# Substitutions in a nanobody against an actinomycete fructose-bisphosphate aldolase

The target is a fructose-bisphosphate aldolase from Actinomycetes. The site combines loops and helices near its N terminus with others from the C-terminal part of the chain, and includes an aspartate-rich loop and a small nonpolar patch.

Target sequence: MTIGASTRRLHRLFDDDGRSFMLALDAHSFSPAPQNVDRALSLVPQMAPLGLDAALVPYGIASRRPELLDGVGLVLRCDASRNVLDPSVPGTRMVNDAGDAVRVGADAVVAMTFLGAADDGQDAVQVLAAQAHAQGLPVIVESLPYSFSGKGTPGLAPETVSVAARLAEELGADLVKTRLTGTDDDKAIFDAVTVPVVALGGPKTGLKEYLEYLSRCLDLGASGVAVGRNIVDDPEPLAKVAAMAGIIHDGKSVTDALAVYEAR

Starting nanobody (VHH): EVQLVESGGGLVQPGRSLTLSCAASGFLLGLFASGWYRQAPGKQRELVAAITNRKTYYADSVKGRFTISRDNAKNSIYLQMNSLRPEDTALYYCARRSGIFSEGSPVWGQGTQVTVSS

The predicted pose of the binder on its target:
């Protein structure tokens, strides 16, 4: 095990309770309404005191708007979607390196693998991980199965996700970001790795349904969440963050968290 | 390969002290919460103390007598048990937790026996 600069930087993404609440602003291609992304970014300074720990951002945001990120951990998204206008074109390509992360003051780097896609990103992620570790930067890998048929949406079966999570660790991840189901079957995912796992948010769902999912993921062993659409596209992003932080950092029930949202 | 190994248990007289140790291997203990649990014969396992980087929790029955600590350089946690009582007799377990508020998918050690008797 390594104890040093990368471990200290990884801790900047966590609250003192051992959990991480991350906002994902690094997947612009999944929101055709960029006004919602701009709104969420502008609100990050208000989200930080509510319990937001980190933001995942592309290079352009990190380099042009660093003042908005002063209160949270900065995670540089180092790859980009191959085709933001056609989500049927799978995969990503590496567009930034560890040197770019150092320049923008990042606390960590993040990139994706899509296990089962023709170009699944493994080679590029391994190179990024080696570079980042040489600079003392922790590496987050967002790893998802890309359906074994090679078409469309990543598979979500926990057995398949566990393979994607294990691959991420083998490529050098210090933290794995992946999709959980919120059911006991997720144990296969946590058993497959030794590093922390954070749950990605997935498609936008209703407020209560999402908070129940969040609570279940944490109870099952997730060390936190990295959430985009369920915050960015919410009508009241600050209320959503406050409610989520109540569950993540304050141990609130879903009922109490709903009350937090509704009081705003 | 993820393991937690407890040590330091034994037979002690009431009012004495004992220090339990738990060494972790296969993961970085400092990236998670950790806890000490105990199970007396015929009872359910109960959380005694938990720790993260900067926050601790103690069960009411041990507050003021027990202290949990962590040494990230040795990848280990400790439980200092002072003013021991017969009701502290139990098999003590170390566990990895996902946070200070919940167990998550805990990783358990094998346990170390503490017996407090006159």
């Amino acid at each position: 095990m390594t104890i040093g600069a990368s471990t200290r930087r990884l801790h900047r993404l966590f609250d003192d309770d051992g959990r991480s609440f991350m906002l994902a602003l690094d997947a612009h291609s999944f929101s055709p309404a960029p006004q919602n992304v701009d709104r969420a970014l502008s609100l990050v300074p208000q989200m930080a005191p509510l319990g937001l720990d980190a933001a995942l951002v592309p290079y352009g945001i990190a380099s042009r708007r660093p003042e908005l990120l002063d209160g949270v951990g900065l995670v540089l998204r180092c790859d980009a979607s191959r085709n933001v206008l056609d989500p049927s074109v799978p995969g990503t390509r590496m567009v930034n390196d560890a040197g770019d992360a150092v320049r923008v003051g990042a606390d960590a780097v993040v990139a994706m693998t899509f296990l089962g896609a023709a170009d699944d990103g493994q080679d590029a992620v391994q190179v990024l991980a080696a570079q980042a570790h040489a600079q003392g930067l922790p590496v987050i890998v967002e790893s998802l199965p890309y359906s074994f048929s090679g078409k469309g949406t990543p598979g979500l079966a926990p057995e398949t996700v566990s393979v994607a999570a294990r691959l991420a660790e083998e490529l050098g991840a210090d933290l794995v970001k992946t999709r959980l189901t919120g059911t006991d079957d997720d144990k296969a995912i946590f058993d497959a790795v030794t590093v922390p796992v954070v749950a990605l948010g997935g498609p936008k769902t209703g407020l209560k349904e999402y908070l129940e999912y969040l609570s279940r993921c944490l109870d099952l062993g997730a060390s936190g969440v990295a959430v985009g659409r369920n915050i960015v596209d919410d009508p009241e992003p600050l209320a959503k963050v406050a409610a989520m932080a109540g569950i993540i950092h304050d141990g609130k029930s879903v009922t109490d968290a709903l009350a937090v949202y509704e009081a705003r | 390969e993820v393991q937690l190994v407890e040590s330091g248990g034994g037979l002690v007289q009431p009012g004495r002290s004992l220090t339990l140790s738990c060494a972790a291997s296969g993961f970085l203990l400092g990236l998670f919460a950790s806890g000490w649990y105990r199970q007396a014969p015929g009872k359910q396992r109960e959380l005694v103390a938990a720790i993260t980087n900067r926050k601790t929790y103690y069960a009411d029955s041990v507050k003021g007598r027990f202290t949990i600590s962590r040494d990230n350089a040795k990848n280990s946690i400790y439980l200092q048990m002072n003013s021991l009582r017969p009701e502290d007799t139990a098999l003590y377990y170390c566990a990895r937790r996902s946070g200070i508020f919940s167990e998550g998918s805990p990783v358990w050690g094998q346990g170390t026996q503490v017996t407090v008797s006159s």

All structures and outcomes are computed, and none has been confirmed by experiment. Residues are numbered sequentially along each chain, not by an antibody scheme.

In the starting design, CDR1 lies against the target's N terminus and the patch at Val195 and Pro196. CDR2 meets target His11, Asp16 and Asp17, while CDR3 reaches Asp17, Arg19, Leu220, Gly221 and the stretch from His249 to Gly251.

## Trial 1: F27R/N53S/R54S

With F27R/N53S/R54S, predicted affinity falls sharply. Beforehand, binder Asn53 hydrogen-bonds to target His11, Arg54 rests on target Asp16, and Phe27 grazes target Met1 and Thr194. The variant has no reliable placement. The serines may be too short to preserve the CDR2 contacts, although Arg27 could also contribute. The starting design remains the running best.

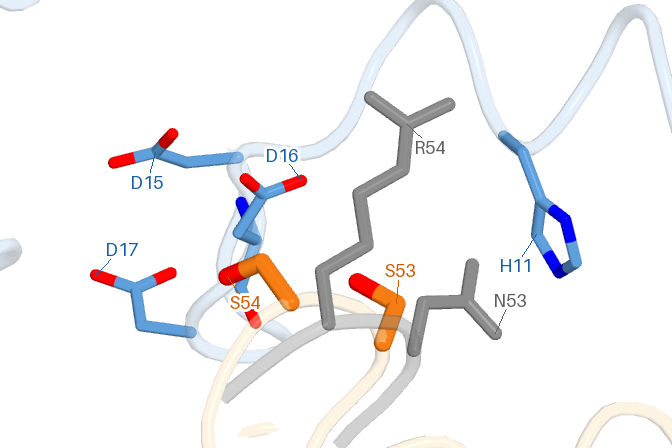
N53S and R54S overlaid on the earlier pose near target His11 and Asp15 to Asp17, with old side chains gray, new ones orange and target residues blue. Each close-up shows one of several predicted models, with close polar atoms joined by dashes; the text counts only contacts that most of the models share.

## Trial 2: S34M/F101Y

S34M/F101Y leaves predicted binding essentially unchanged. Binder position 34 makes no lasting contact with either side chain. In CDR3, Tyr101 lies against target His249, Asp250 and Gly251 as phenylalanine does, suggesting that its hydroxyl is tolerated. Binder Leu28 loses target Met1, and binder Ser102 loses its hydrogen bond to target Arg19. Neither substitution is kept.

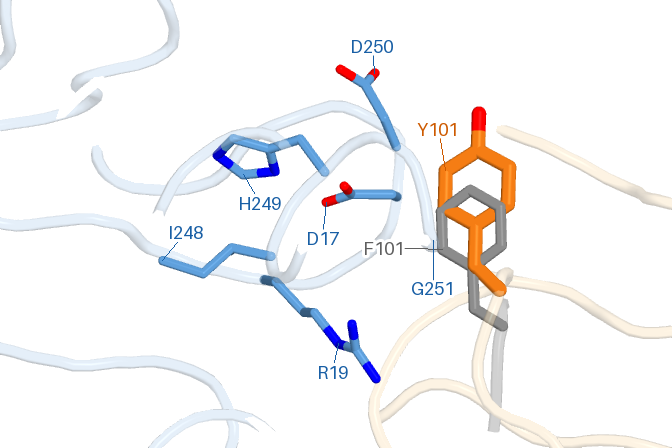
F101Y beside target Asp17, Arg19 and Ile248 to Gly251.

## Trial 3: N53Y/R97K/P106L

For N53Y/R97K/P106L, predicted affinity is higher. Binder position 53 trades a hydrogen bond to target His11 for packing against it, plausibly because an aromatic ring offers the imidazole a broad surface. CDR3 positions 97 and 106 have no persistent contact on either side of this comparison, but replacing proline could reshape the loop.

Binder Ser98 gains a hydrogen bond to the backbone of target Ala222, and binder Phe32 reaches target Thr194, while binder Ser102 lets go of target Arg19. No single substitution can be credited, and all three enter the running best.

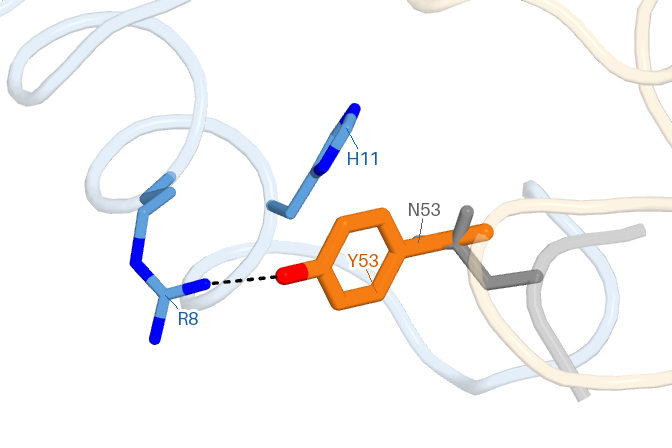
N53Y with target Arg8 and His11.

## Trial 4: G26N/F27N/Y53F

The G26N/F27N/Y53F variant is much less likely to bind, by the model. In the running best, binder Gly26 and Phe27 only brush target Thr194, and Tyr53 sits against target His11. The variant's position is uncertain. Losing a flexible glycine and an aromatic ring may disturb CDR1, but the missing hydroxyl at 53 cannot be excluded. The set is discarded.

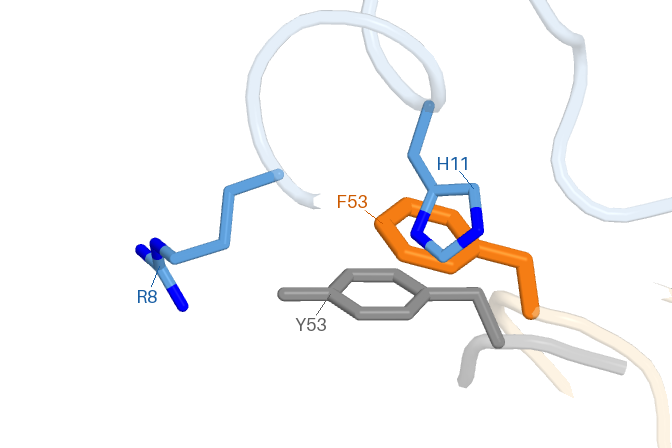
Y53F superimposed on the earlier pose, with target Arg8 and His11.

## Trial 5: F32H/G104R/S105D

After F32H/G104R/S105D, predicted binding is reduced. Binder His32 still covers target Val195 and Pro196, but hydrogen-bonds to the Thr194 backbone in place of packing there. Binder Arg104 exchanges glycine's backbone hydrogen bond with target Asp219 for packing and a salt bridge to target Asp184.

Binder Asp105 loses serine's hydrogen bond to target Leu220 and lies near target Asp191. That repulsion, or a more polar ring on the nonpolar patch, may outweigh the new bonds. The running best stands.

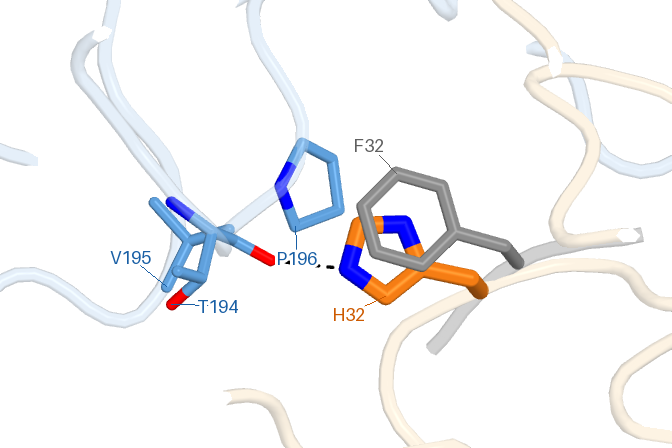
F32H against target Thr194, Val195 and Pro196.

## Trial 6: T52K/S98F/F101G

T52K/S98F/F101G makes predicted affinity far lower. Binder Thr52 and Ser98 normally hydrogen-bond to the target backbone at Asp16 and Ala222, respectively, and Phe101 leans on target His249 and Asp250. No dependable complex emerges. Replacing short hydroxyl-bearing side chains with large ones may crowd the interface, while glycine removes the ring's packing. None is retained.

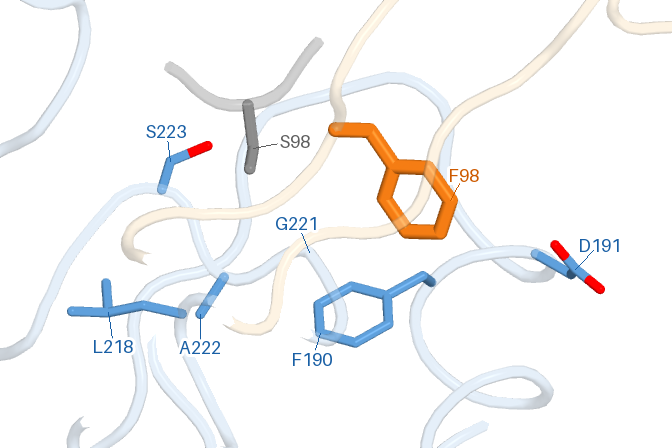
S98F overlaid on the earlier pose, among target Phe190, Asp191, Leu218 and Gly221 to Ser223.

## Trial 7: L31W/T52N/S98W

With L31W/T52N/S98W, predicted binding is greatly reduced. Binder Leu31 previously touches target Pro196, while Thr52 and Ser98 hold their bonds to the target backbone. The variant cannot be placed with confidence and is dropped. Two tryptophans may be too bulky here, and asparagine may not reproduce threonine's fit against target Asp16 and Asp17.

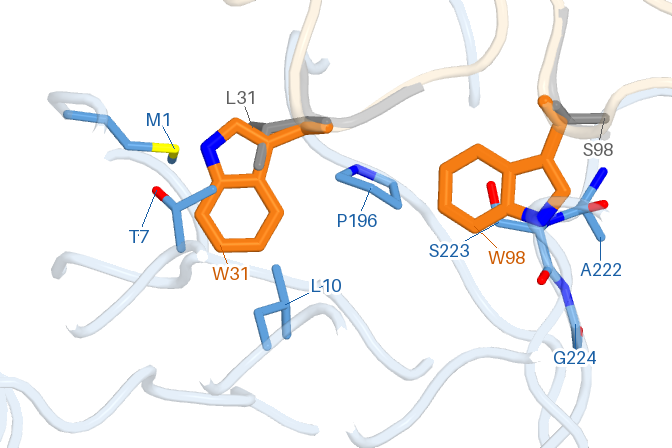
S98W and L31W on the earlier pose, with target Thr7, Leu10, Pro196 and Ala222 to Gly224.

## Trial 8: F32K/G104Y

Under F32K/G104Y, predicted affinity falls steeply. Binder Phe32 had covered target Thr194 to Pro196, and Gly104 had shared a backbone hydrogen bond with target Asp219. The model now finds no convincing arrangement. Lysine would bring charge onto a nonpolar surface, and tyrosine may restrict a backbone shape open to glycine. Both are rejected.

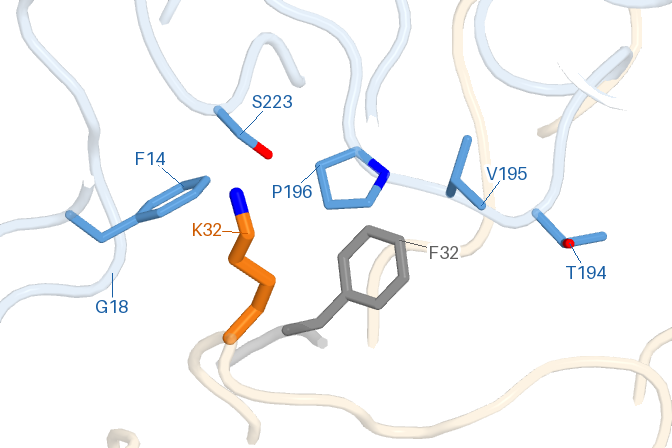
F32K set onto the earlier pose, near target Phe14, Gly18, Thr194 to Pro196 and Ser223.

## Trial 9: T52R/F101Y

The T52R/F101Y design is far less likely to bind, by the model, and is not kept. In the running best, binder Thr52 fits against target Asp16 and Asp17, and Phe101 against target His249 and Asp250. The variant has no well-defined pose. Because F101Y is tolerated in trial 2, Arg52 is the likelier cause: its charge complements the acidic loop, but it may be too long to fit.

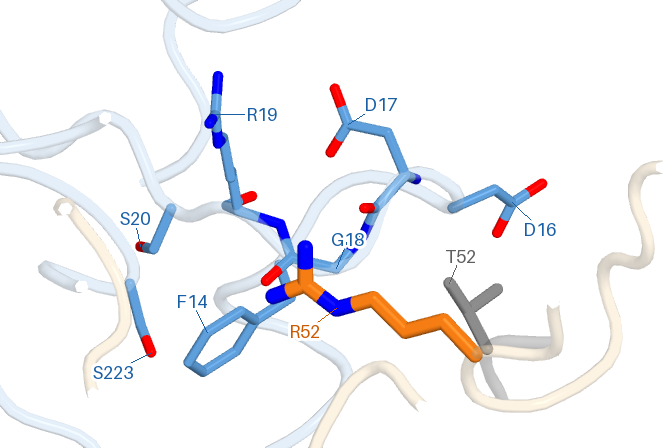
T52R overlaid on the earlier pose, beside target Phe14 and Asp16 to Ser20.

## Trial 10: Y53R/R54K

For Y53R/R54K, predicted affinity is much lower. Binder Arg53 still lies against target His11, and Lys54 touches target Asp16, whereas Arg54 has no stable contact in this comparison. Binder Phe32 loses target Thr194 and binder Ser98 loses target Ala222, but other packing appears. These shifts do not explain so large a drop. The running best is unchanged.

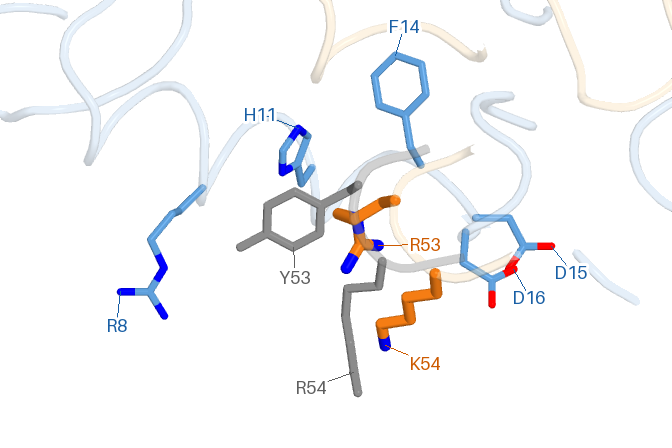
Y53R and R54K with target Arg8, His11 and Phe14 to Asp16.

## Trial 11: I100L/F101Y/S105G

With I100L/F101Y/S105G, predicted affinity rises. Binder Leu100 keeps the backbone hydrogen bond to target Asp17 and adds packing there. Binder Tyr101 moves from target His249 and Asp250 onto Asp17, and Gly105 gives up serine's contacts with target Leu220.

Binder Ser98 switches its hydrogen bonding from target Ala222 to Arg19 and the Leu218 backbone. CDR3 appears to resettle toward the acidic loop, perhaps helped by glycine's flexibility. All three substitutions are carried forward.

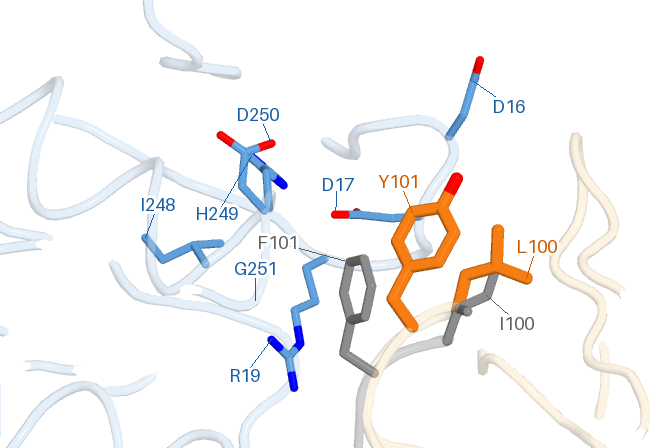
F101Y and I100L near target Asp16, Asp17, Arg19 and Ile248 to Gly251.

## Trial 12: R54K/L100Y

R54K/L100Y leaves predicted binding strongly reduced. In the current running best, binder Arg54 forms a salt bridge with target Asp16 and hydrogen-bonds to the backbones of target His11 and Phe14. Lysine retains only packing on Asp16.

Binder Tyr100 preserves leucine's contacts with target Asp17, although binder Tyr101 shifts back toward target His249. Loss of arginine's guanidinium, which can donate several hydrogen bonds at once, is the more plausible cause, but is not isolated. Neither substitution is adopted.

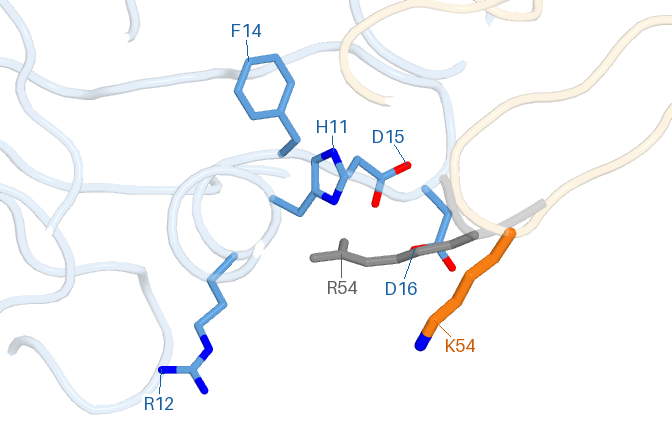
R54K beside target His11, Arg12 and Phe14 to Asp16.

## Trial 13: L31F/G99N/L106Y

After L31F/G99N/L106Y, predicted affinity is far lower. Before the change, binder Leu31 rests on target Pro196, Leu106 rests on target Gly221, and Gly99 skims target Asp17 and Arg19. The variant lacks a trustworthy pose. Aromatic rings may fit poorly where the leucines sit, consistent with trial 7 at position 31, though Asn99 may also matter. The running best stays.

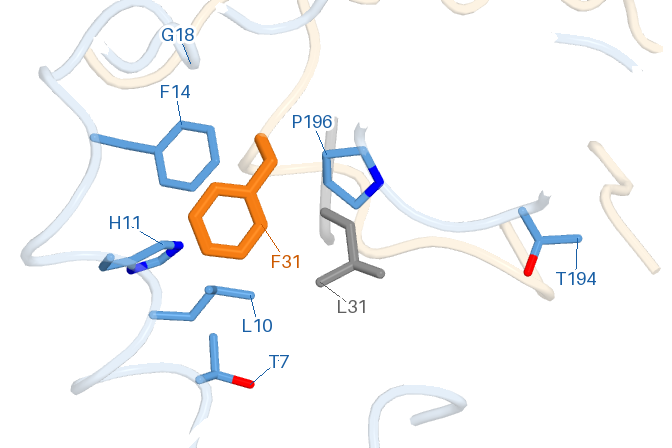
L31F among target Thr7, Leu10, His11, Phe14 and Pro196.

## Trial 14: G30A/G99Y

With G30A/G99Y, predicted binding is improved. Binder Ala30 keeps glycine's backbone hydrogen bond to target His11. Where Gly99 makes only glancing contact, Tyr99 lies against target Asp17 and Arg19 and hydrogen-bonds to the target His249 backbone. Binder Ser98 loses its bonds to target Arg19 and Leu218. Tyrosine's bridging of two target segments plausibly explains the gain, although alanine may also steady CDR1. Both are kept.

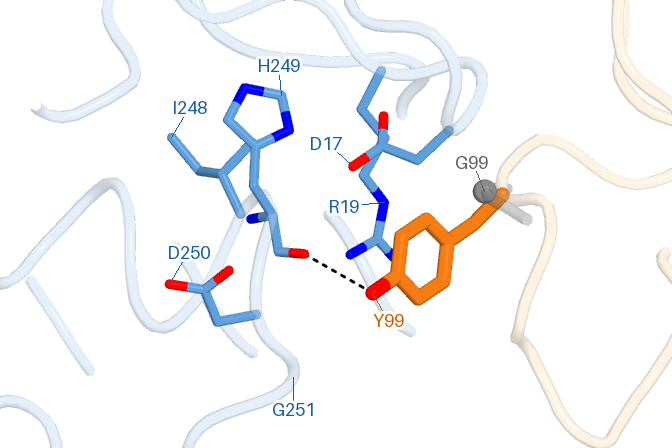
G99Y with target Asp17, Arg19 and Ile248 to Gly251.

## G30A/N53Y/R97K/G99Y/I100L/F101Y/S105G/P106L

The overall best design combines trials 3, 11 and 14. Its predicted affinity is far higher than that of the starting design, and its interface is modelled with confidence.

Final sequence: EVQLVESGGGLVQPGRSLTLSCAASGFLLALFASGWYRQAPGKQRELVAAITYRKTYYADSVKGRFTISRDNAKNSIYLQMNSLRPEDTALYYCARKSYLYSEGGLVWGQGTQVTVSS

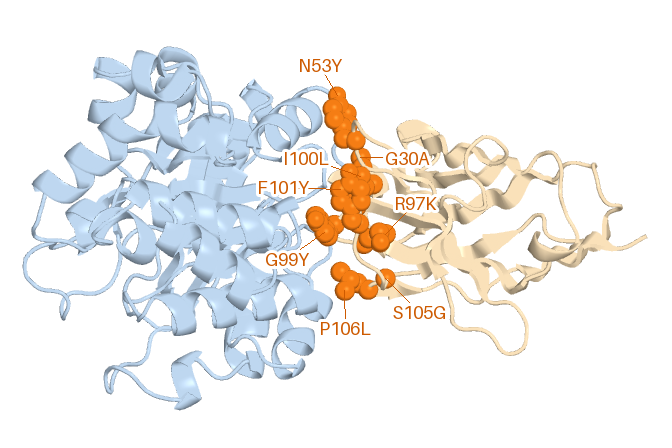
The final complex, with the target pale blue, the binder pale orange and side chains that differ from the start as orange spheres.

## What the predictions favor

Because substitutions come in groups, these preferences are inferences. At the target's acidic loop, the predictions favor compact binder Thr52 bonding to the Asp16 backbone, Arg54 pairing with the Asp16 side chain, and Leu100 against Asp17. They also favor binder Tyr53 on target His11, and Tyr99 linking target Asp17 and Arg19 with His249.

Around target Pro196, they favor the nonpolar binder pair Leu31 and Phe32, with binder Leu106 against target Gly221. Binder position 101 accepts phenylalanine or tyrosine, and 105 can be glycine.

The predictions disfavor designs with long cationic residues at binder position 52, replacements for Arg54, aromatic bulk at 31 or 98, polar or charged residues at 32, large replacements for Gly104, or an acidic residue at 105 near target Asp191.